# Designing a minibinder against an anti-sigma factor antagonist

Let's begin with a methionine. It sits on a helix of our target, an anti-sigma factor antagonist from Geobacteraceae, and our 94-residue helical minibinder starts out gathered around its side chain. Every structure and binding outcome you will meet here is computed, and none is measured.

Here is the target: MKIETLTERGALVVVVTGRLDAVTAPAYVERLREELAGGARRLVMDCSGLEYVSSAGLRAILLVSKDLTRIGGTEVYCGLQQQAMEIFKMSGFASIIQIHDTRDAALQSLSQAPPDFSQKQETG

And here is the starting binder: SELSKAIDAEIERIRTKYWKRYLGSEPDDEEEDRDLFKFVFLVMLRVEFDEFDEEMFDEFVEEYREEEGDDDADEVIDEMRRFYELAVEFRRSR

Backbone model:
Amino acid sequence: MKIETLTERGALVVVVTGRLDAVTAPAYVERLREELAGGARRLVMDCSGLEYVSSAGLRAILLVSKDLTRIGGTEVYCGLQQQAMEIFKMSGFASIIQIHDTRDAALQSLSQAPPDFSQKQETG
Amino acid sequence: SELSKAIDAEIERIRTKYWKRYLGSEPDDEEEDRDLFKFVFLVMLRVEFDEFDEEMFDEFVEEYREEEGDDDADEVIDEMRRFYELAVEFRRSR
């Protein structure tokens, strides 16, 4: 598993590649908790390379989601493959987070500001 | 299938209790962590119904024993094994 991050449009884009399972879940949780401790509050979880989620993986996703929610942050997901999407739906997680087809759509959803009062006002 | 519906019913029962607790209402403890492990296991079994195999079950057992210790782990493991064995039996009868 690989986790890469970049900042785009004021959000932290987290790119997850490979398998999220019992071996890799601890590193996933630790990495995301470091990012939250560093101030990240608006996350785009780019899962286009995430090929498998185990029980430990789902638990890790839910733990990070709980942490983020508790500090008033938000996350959106994009690029979920079929296995992860079915897990999100079966668990009910899909009903509490937004899922988009692409990173750009996910980023746009987080950039939602009052429409055109001043567009992308310098404060966002 | 009837077995899929039984698994779904159990998932729904746990999900109703779980989300209220998980999303901000309750302090963490080991009994509630057990509910999370069961919930996540059943979701995985349901999603991977035709492909869930013994290696995946053994991974759950190993992970759960590391988190919970041995005293109460066997009860949850036995319950989840029952669901796993029903899924295997259903696949063979297809």
């Amino acid at each position: 598993m690989k986790i890469e991050t970049l900042t785009e449009r004021g959000a932290l884009v987290v790119v997850v590649t490979g398998r999220l399972d019992a071996v890799t879940a601890p590193a996933y949780v630790e990495r995301l908790r470091e990012e939250l401790a560093g101030g990240a509050r608006r996350l785009v979880m780019d899962c286009s390379g995430l090929e498998y989620v185990s029980s430990a993986g789902l638990r890790a996703i839910l733990l990070v989601s709980k942490d983020l929610t508790r500090i008033g942050g938000t996350e959106v997901y994009c690029g979920l493959q079929q296995q992860a999407m079915e897990i999100f739906k079966m668990s009910g997680f899909a009903s509490i987070i937004q899922i988009h087809d692409t990173r750009d759509a996910a980023l746009q959803s987080l950039s939602q500001a009052p429409p055109d009062f001043s567009q992308k006002q310098e404060t966002g | 299938s009837e077995l899929s519906k039984a698994i779904d019913a159990e998932i729904e029962r746990i999900r109703t209790k779980y989300w209220k607790r998980y999303l901000g209402s309750e302090p963490d403890d080991e009994e509630e962590d057990r509910d999370l492990f069961k919930f996540v296991f059943l979701v995985m079994l349901r999603v991977e119904f035709d492909e869930f195999d013994e290696e995946m079950f053994d991974e759950f057992v190993e992970e759960y024993r590391e988190e919970e210790g041995d005293d109460d782990a066997d009860e949850v493991i036995d319950e989840m094994r029952r669901f796993y064995e029903l899924a295997v039996e259903f696949r063979r009868s297809r």

That methionine is the target's Met90. With Leu58, Leu62 and Ile87 it forms a hydrophobic surface, bordered by the positive charges of Arg59 and Lys66. The binder covers this site mainly with helices 1 and 2. All mutations are in the binder, and we compare each variant with the reference, the best design so far.

## V47L and E63Q

Val47, in helix 2, rests against the target's Glu86, Ile87 and Met90. Glu63, in helix 3, touches the target's Ala56 and forms a salt bridge with its Arg59. The predicted verdict is strongly destabilizing for binding. No reliable complex emerges, so we can only infer that the longer leucine, the lost charge, or both are responsible.

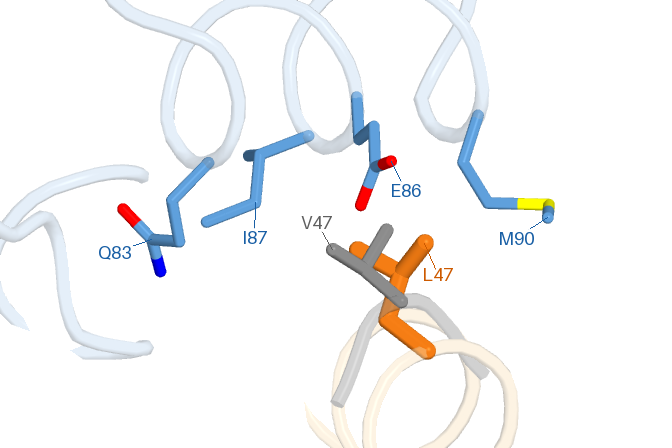
V47L beside the target's Glu86, Ile87 and Met90, with the old side chain gray, the new one orange and target residues blue. Only one of the repeated predictions is pictured each time, with dashes for its possible hydrogen bonds; some don't hold up in repeat predictions, and the text doesn't count them.

## V43I, M44I and E66R

In helix 2, Val43 contacts the target's Leu58, Ile87, Met90 and Ser91, and Met44 its Ser54, Ser55 and Ile87. The binder's Glu66 has no lasting partner on the target. This variant is worth a look, because it sharply impairs predicted binding. Both new isoleucines miss Ile87, Ile44 also misses Ser54, and the binder's Glu48 loses its hydrogen bond to the target's Gln83. Perhaps helix 2 sits differently.

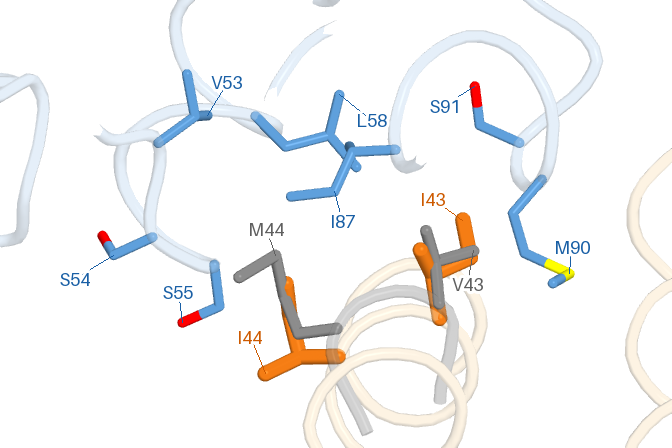
V43I and M44I with the target's Ser54, Ser55, Leu58, Ile87 and Met90.

## Y22F, F39Y and E48M

Tyr22, in helix 1, lies against the target's Leu62 and Lys66 and hydrogen-bonds to the Leu62 backbone. In helix 2, Phe39 touches the target's Ser91, and Glu48 bonds to its Gln83. Against the reference, the predicted advantage goes to the reference. Phe22, lacking the hydroxyl, only grazes its partners, and Met48 trades a hydrogen bond for contact with the target's Tyr52. Tyr39 bonds to the Ser91 backbone, but the binder's Trp19 stops doing so. The polar losses probably outweigh that gain.

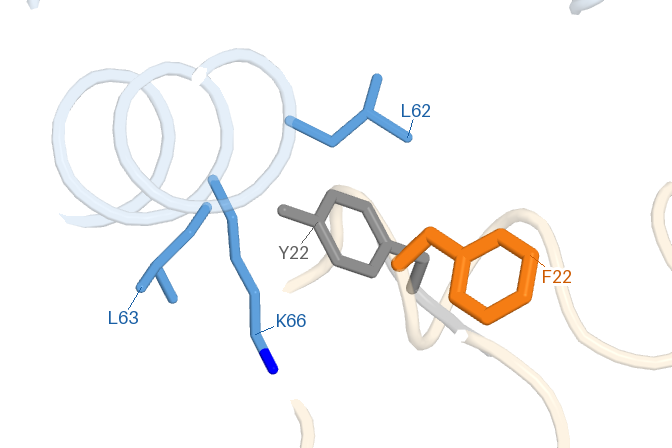
Y22F with the target's Leu62, Leu63 and Lys66.

## I11L, R15K and R46F

Ile11 in helix 1 and Arg46 in helix 2 both lean on the target's Met90. Arg15, in helix 1, hydrogen-bonds to the Met90 backbone and touches Ser91. Once these mutations are introduced, we expect a much weaker binder. Its placement becomes uncertain, plausibly because so much around the methionine changes at once.

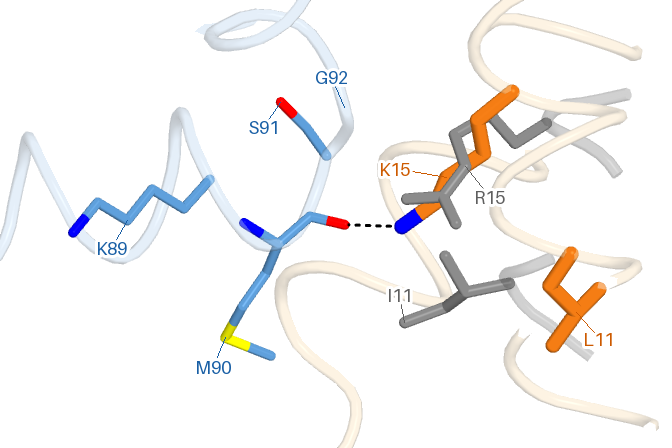
R15K and I11L near the target's Met90 and Ser91.

## D8N, Y22F and E48R

Asp8, in helix 1, just brushes the target's Met90, while Tyr22 and Glu48 hydrogen-bond to its Leu62 and Gln83. The computed verdict is heavily destabilizing, with no dependable binding arrangement. Again we disturb polar contacts at opposite ends of the site, which may help hold the binder in register.

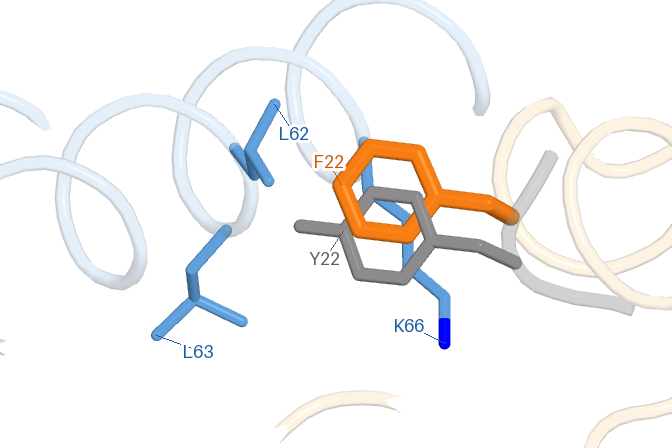
Y22F alongside the target's Leu62, Leu63 and Lys66.

## P27E and V43I

Pro27, in the loop after helix 1, makes no consistent target contact, whereas Val43 sits amid the hydrophobic surface. This pair impairs predicted binding. Glu27 finds no partner, Ile43 loses the target's Leu58, and the binder's Glu63 leaves the target's Ala56. Isoleucine's extra carbon may be hard to accommodate.

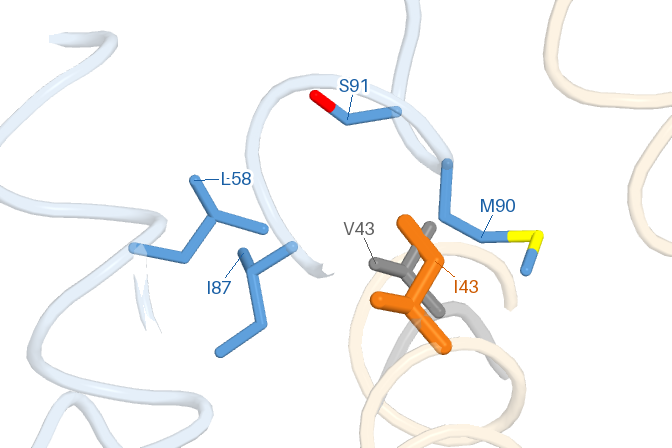
V43I among the target's Leu58, Ile87, Met90 and Ser91.

## Y22F, D28A and V47L

Tyr22 and the loop residue Asp28 both meet the target's Lys66, Asp28 through a salt bridge. Val47 touches its Glu86, Ile87 and Met90. In the predicted comparison, the reference wins by a wide margin. The variant cannot be placed with confidence, and the missing hydroxyl, missing charge and added bulk are all suspects.

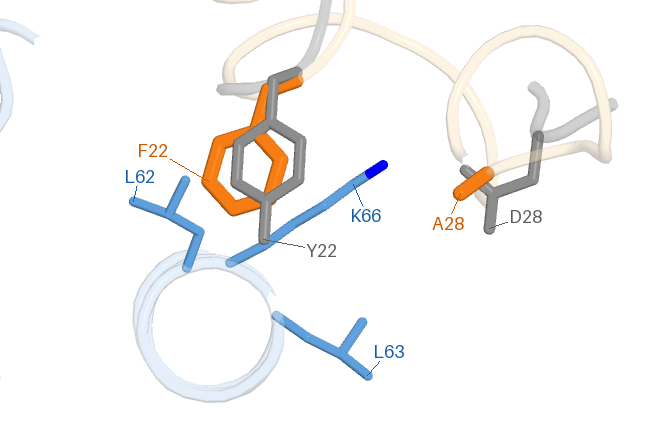
Y22F and D28A near the target's Leu62 and Lys66.

## V43I and M80L

We return to Val43 and its hydrophobic neighbors, adding a mutation at Met80, in helix 4, which has no regular target contact. With both introduced, the model gives us a weaker binder. Leu80 stays out of the interface, Ile43 again misses the target's Leu58, and the binder's Tyr22 loses its hydrogen bond to Leu62. A poor fit at position 43 is the likelier cause.

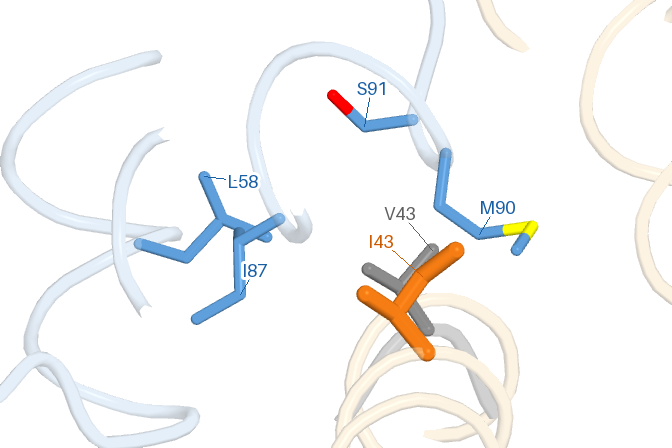
V43I facing the target's Leu58, Ile87, Met90 and Ser91.

## D8H, L36V and E63R

Asp8 skims the target's Met90. Leu36, in helix 2, lies against the target's Arg59, the salt-bridge partner of the binder's Glu63. The prediction is severely destabilizing for binding, and it offers no trustworthy complex. Arg63 would face a like charge, and the shorter Val36 might cover Arg59 less well.

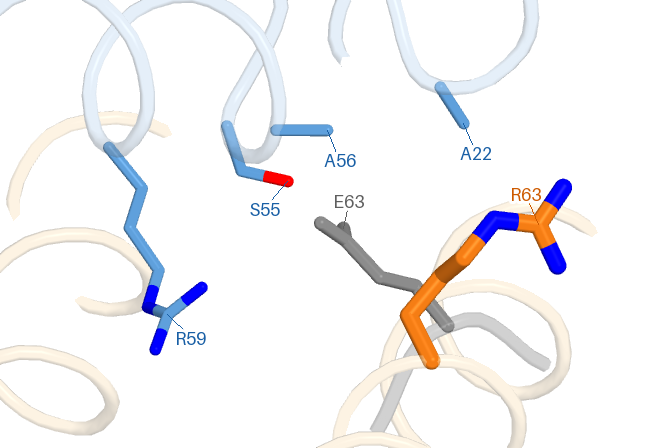
E63R near the target's Ala56 and Arg59.

## I11N, L36I and F39D

Ile11, Leu36 and Phe39 present nonpolar side chains to the target's Met90, Arg59 and Ser91, respectively. This combination greatly impairs predicted binding, leaving the binder's position unresolved. Asparagine and aspartate are costly to bury without polar partners, which is a reasonable explanation here.

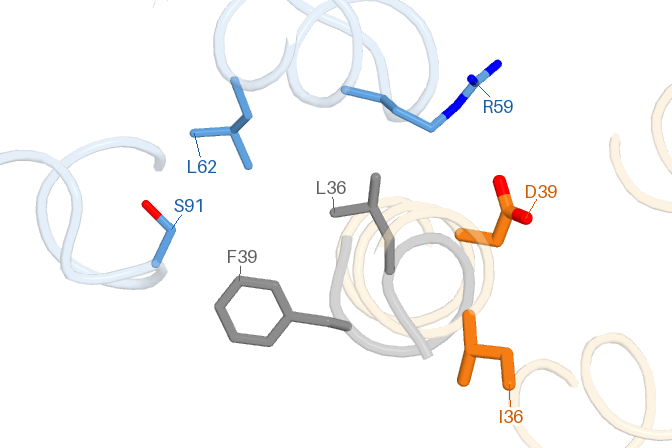
L36I and F39D, overlaid on the reference pose, with the target's Arg59, Leu62 and Ser91.

## Y18F and M44I

Tyr18, in helix 1, rests on the target's Leu62, and Met44 on its Ser54, Ser55 and Ile87. Against the reference, the predicted advantage goes to the variant, so we carry both mutations forward. Phe18 and Ile44 keep those partners, and the binder's Glu59 gains a hydrogen bond to the target's Ser54. Phenylalanine may suit a leucine neighbor, and isoleucine has less flexibility to lose than methionine, but we cannot divide the credit. M44I fared badly earlier beside V43I and E66R, so context seems to matter.

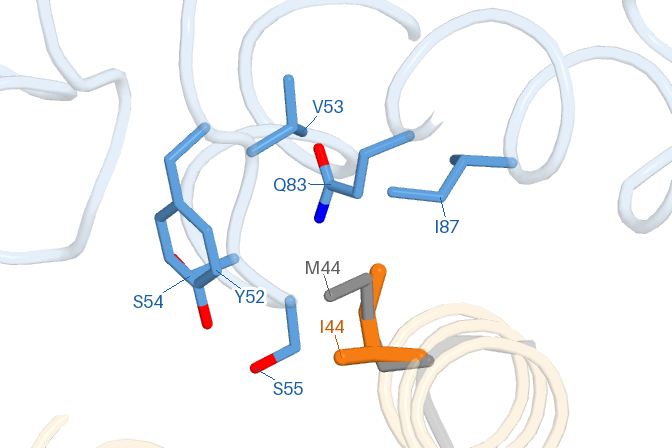
M44I with the target's Ser54, Ser55 and Ile87.

## E32F and V43I

In our new reference, Glu32 of helix 2 forms a salt bridge with the target's Lys66, and Val43 still touches its Leu58. Once this pair is introduced, we have a far weaker predicted binder. Phe32 finds no stable contact, Ile43 loses Leu58, and the binder's Asp28 loses a salt bridge to the target's Arg70. Both charge pairing and packing appear to suffer.

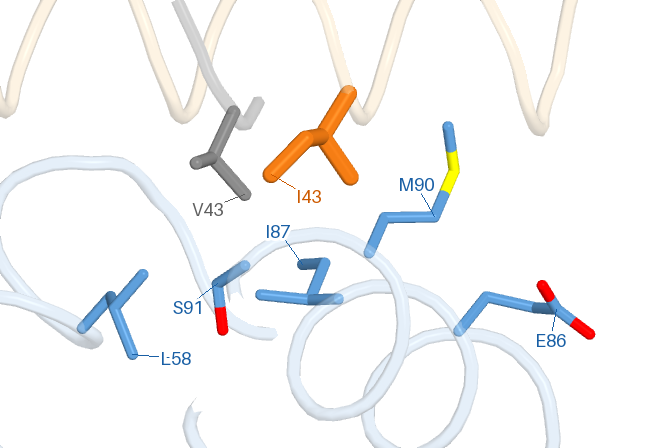
V43I with the target's Leu58, Ile87 and Met90.

## I7L, R13K and V47L

Ile7 and Arg13, in helix 1, make no sustained target contact, while Val47 meets the target's Glu86, Ile87 and Met90. The computed verdict is strongly destabilizing. Leu47 keeps those partners, yet the binder's Val43, Phe39 and Asp28 let go of the target's Leu58, Leu62 and Lys66, respectively. The larger side chain may shift the helix, though the other mutations could affect the fold.

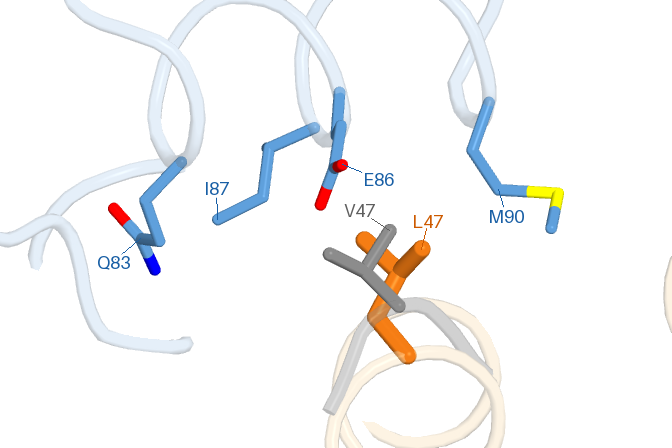
V47L against the target's Glu86, Ile87 and Met90.

## E32F, V43I and I44R

Glu32 pairs with the target's Lys66, Val43 sits in the hydrophobic center, and Ile44 touches the target's Ser54, Ser55 and Ile87. Together these mutations badly impair predicted binding. Arg44 abandons those partners for the target's Tyr52, Ile43 misses Leu58, and the salt bridges from the binder's Glu32 and Asp28 vanish. A new one, from the binder's Asp33 to the target's Arg59, apparently cannot compensate.

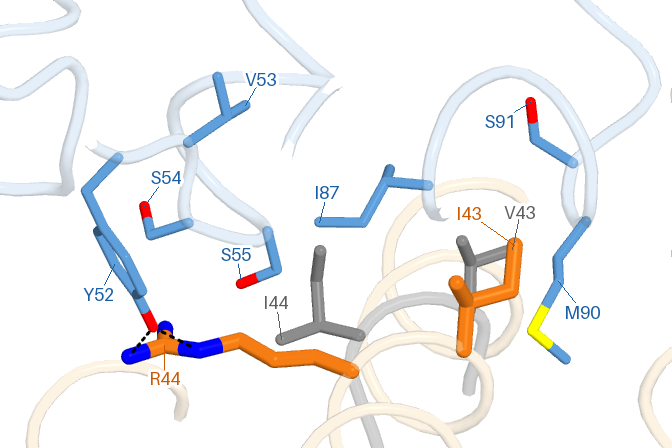
V43I and I44R with the target's Tyr52, Ser55, Ile87 and Met90.

## F41H, R46K and E67V

Phe41, in helix 2, and Glu67, in helix 3, only graze the target's Ser55 and Arg59, respectively. Arg46 leans on its Met90. The predicted comparison favors the reference by a long way. His41 gains a hydrogen bond to Ser55, Lys46 keeps Met90, and Val67 has no steady partner. However, the binder's Glu59 and Glu63 lose their links to the target's Ser54 and Arg59, suggesting that helix 3 is disturbed.

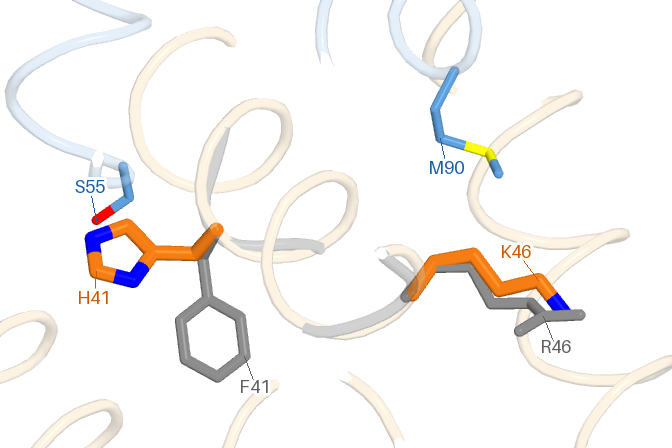
R46K and F41H with the target's Met90 and Ser55.

## P27E, D33S and R94N

Pro27 in the loop, Asp33 in helix 2 and Arg94 at the binder's C-terminus all lack persistent target contacts. Once these mutations are introduced, we get a tighter predicted binder, and we keep all three. Glu27 lightly touches the target's Lys66 and Arg70, while Ser33 and Asn94 remain unengaged. Charge attraction could help, but P27E also appeared in a weaker variant with V43I, and these contacts don't really explain the gain.

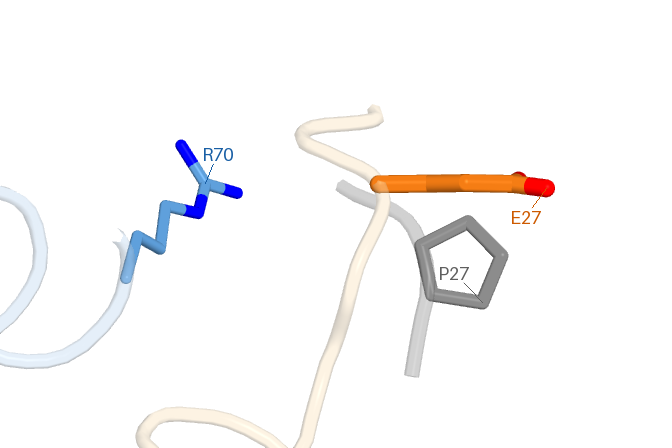
P27E near the target's Arg70.

## What the target wants

Our best design carries Y18F, P27E, D33S, M44I and R94N. It is predicted to bind far better than the starting design, with a confidently modelled interface.

Here is its sequence: SELSKAIDAEIERIRTKFWKRYLGSEEDDEEESRDLFKFVFLVILRVEFDEFDEEMFDEFVEEYREEEGDDDADEVIDEMRRFYELAVEFRRSN

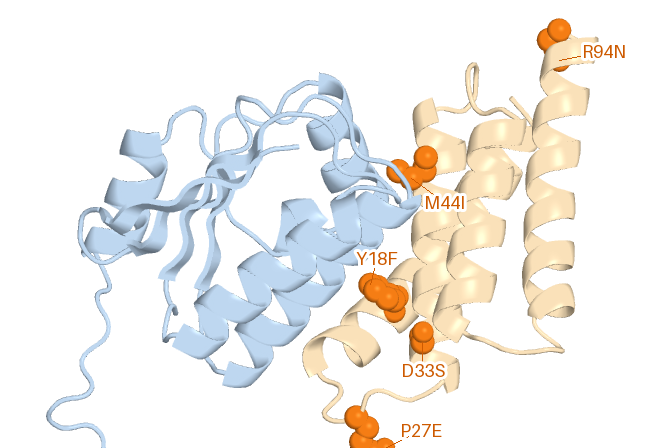
The whole final complex, with the target pale blue, the binder pale orange and side chains that differ from the start as orange spheres.

Because mutations always come in groups, our lessons are inferences. The predictions favor a compact hydrophobic center on helix 2: Val43, Ile44 and Val47 against the target's Ile87, with the valines also meeting Met90. The binder's Ile11, Arg15 and Arg46 complete the enclosure of that methionine. Its Phe18, Trp19, Tyr22 and Phe39 bring aromatic rings to the target's Leu62, with Trp19 and Tyr22 also hydrogen-bonding to the target's backbone.

At the rim, the predictions favor acidic side chains: the binder's Asp28 and Glu32 for the target's Lys66, Asp28 also for Arg70, Glu63 for Arg59, Glu48 for Gln83 and Glu59 for Ser54.

They disfavor enlarging either valine, since every variant with V43I or V47L falls behind. They also argue against removing the Tyr22 hydroxyl, putting charges at positions 39 or 44, and neutralizing or reversing those rim acids.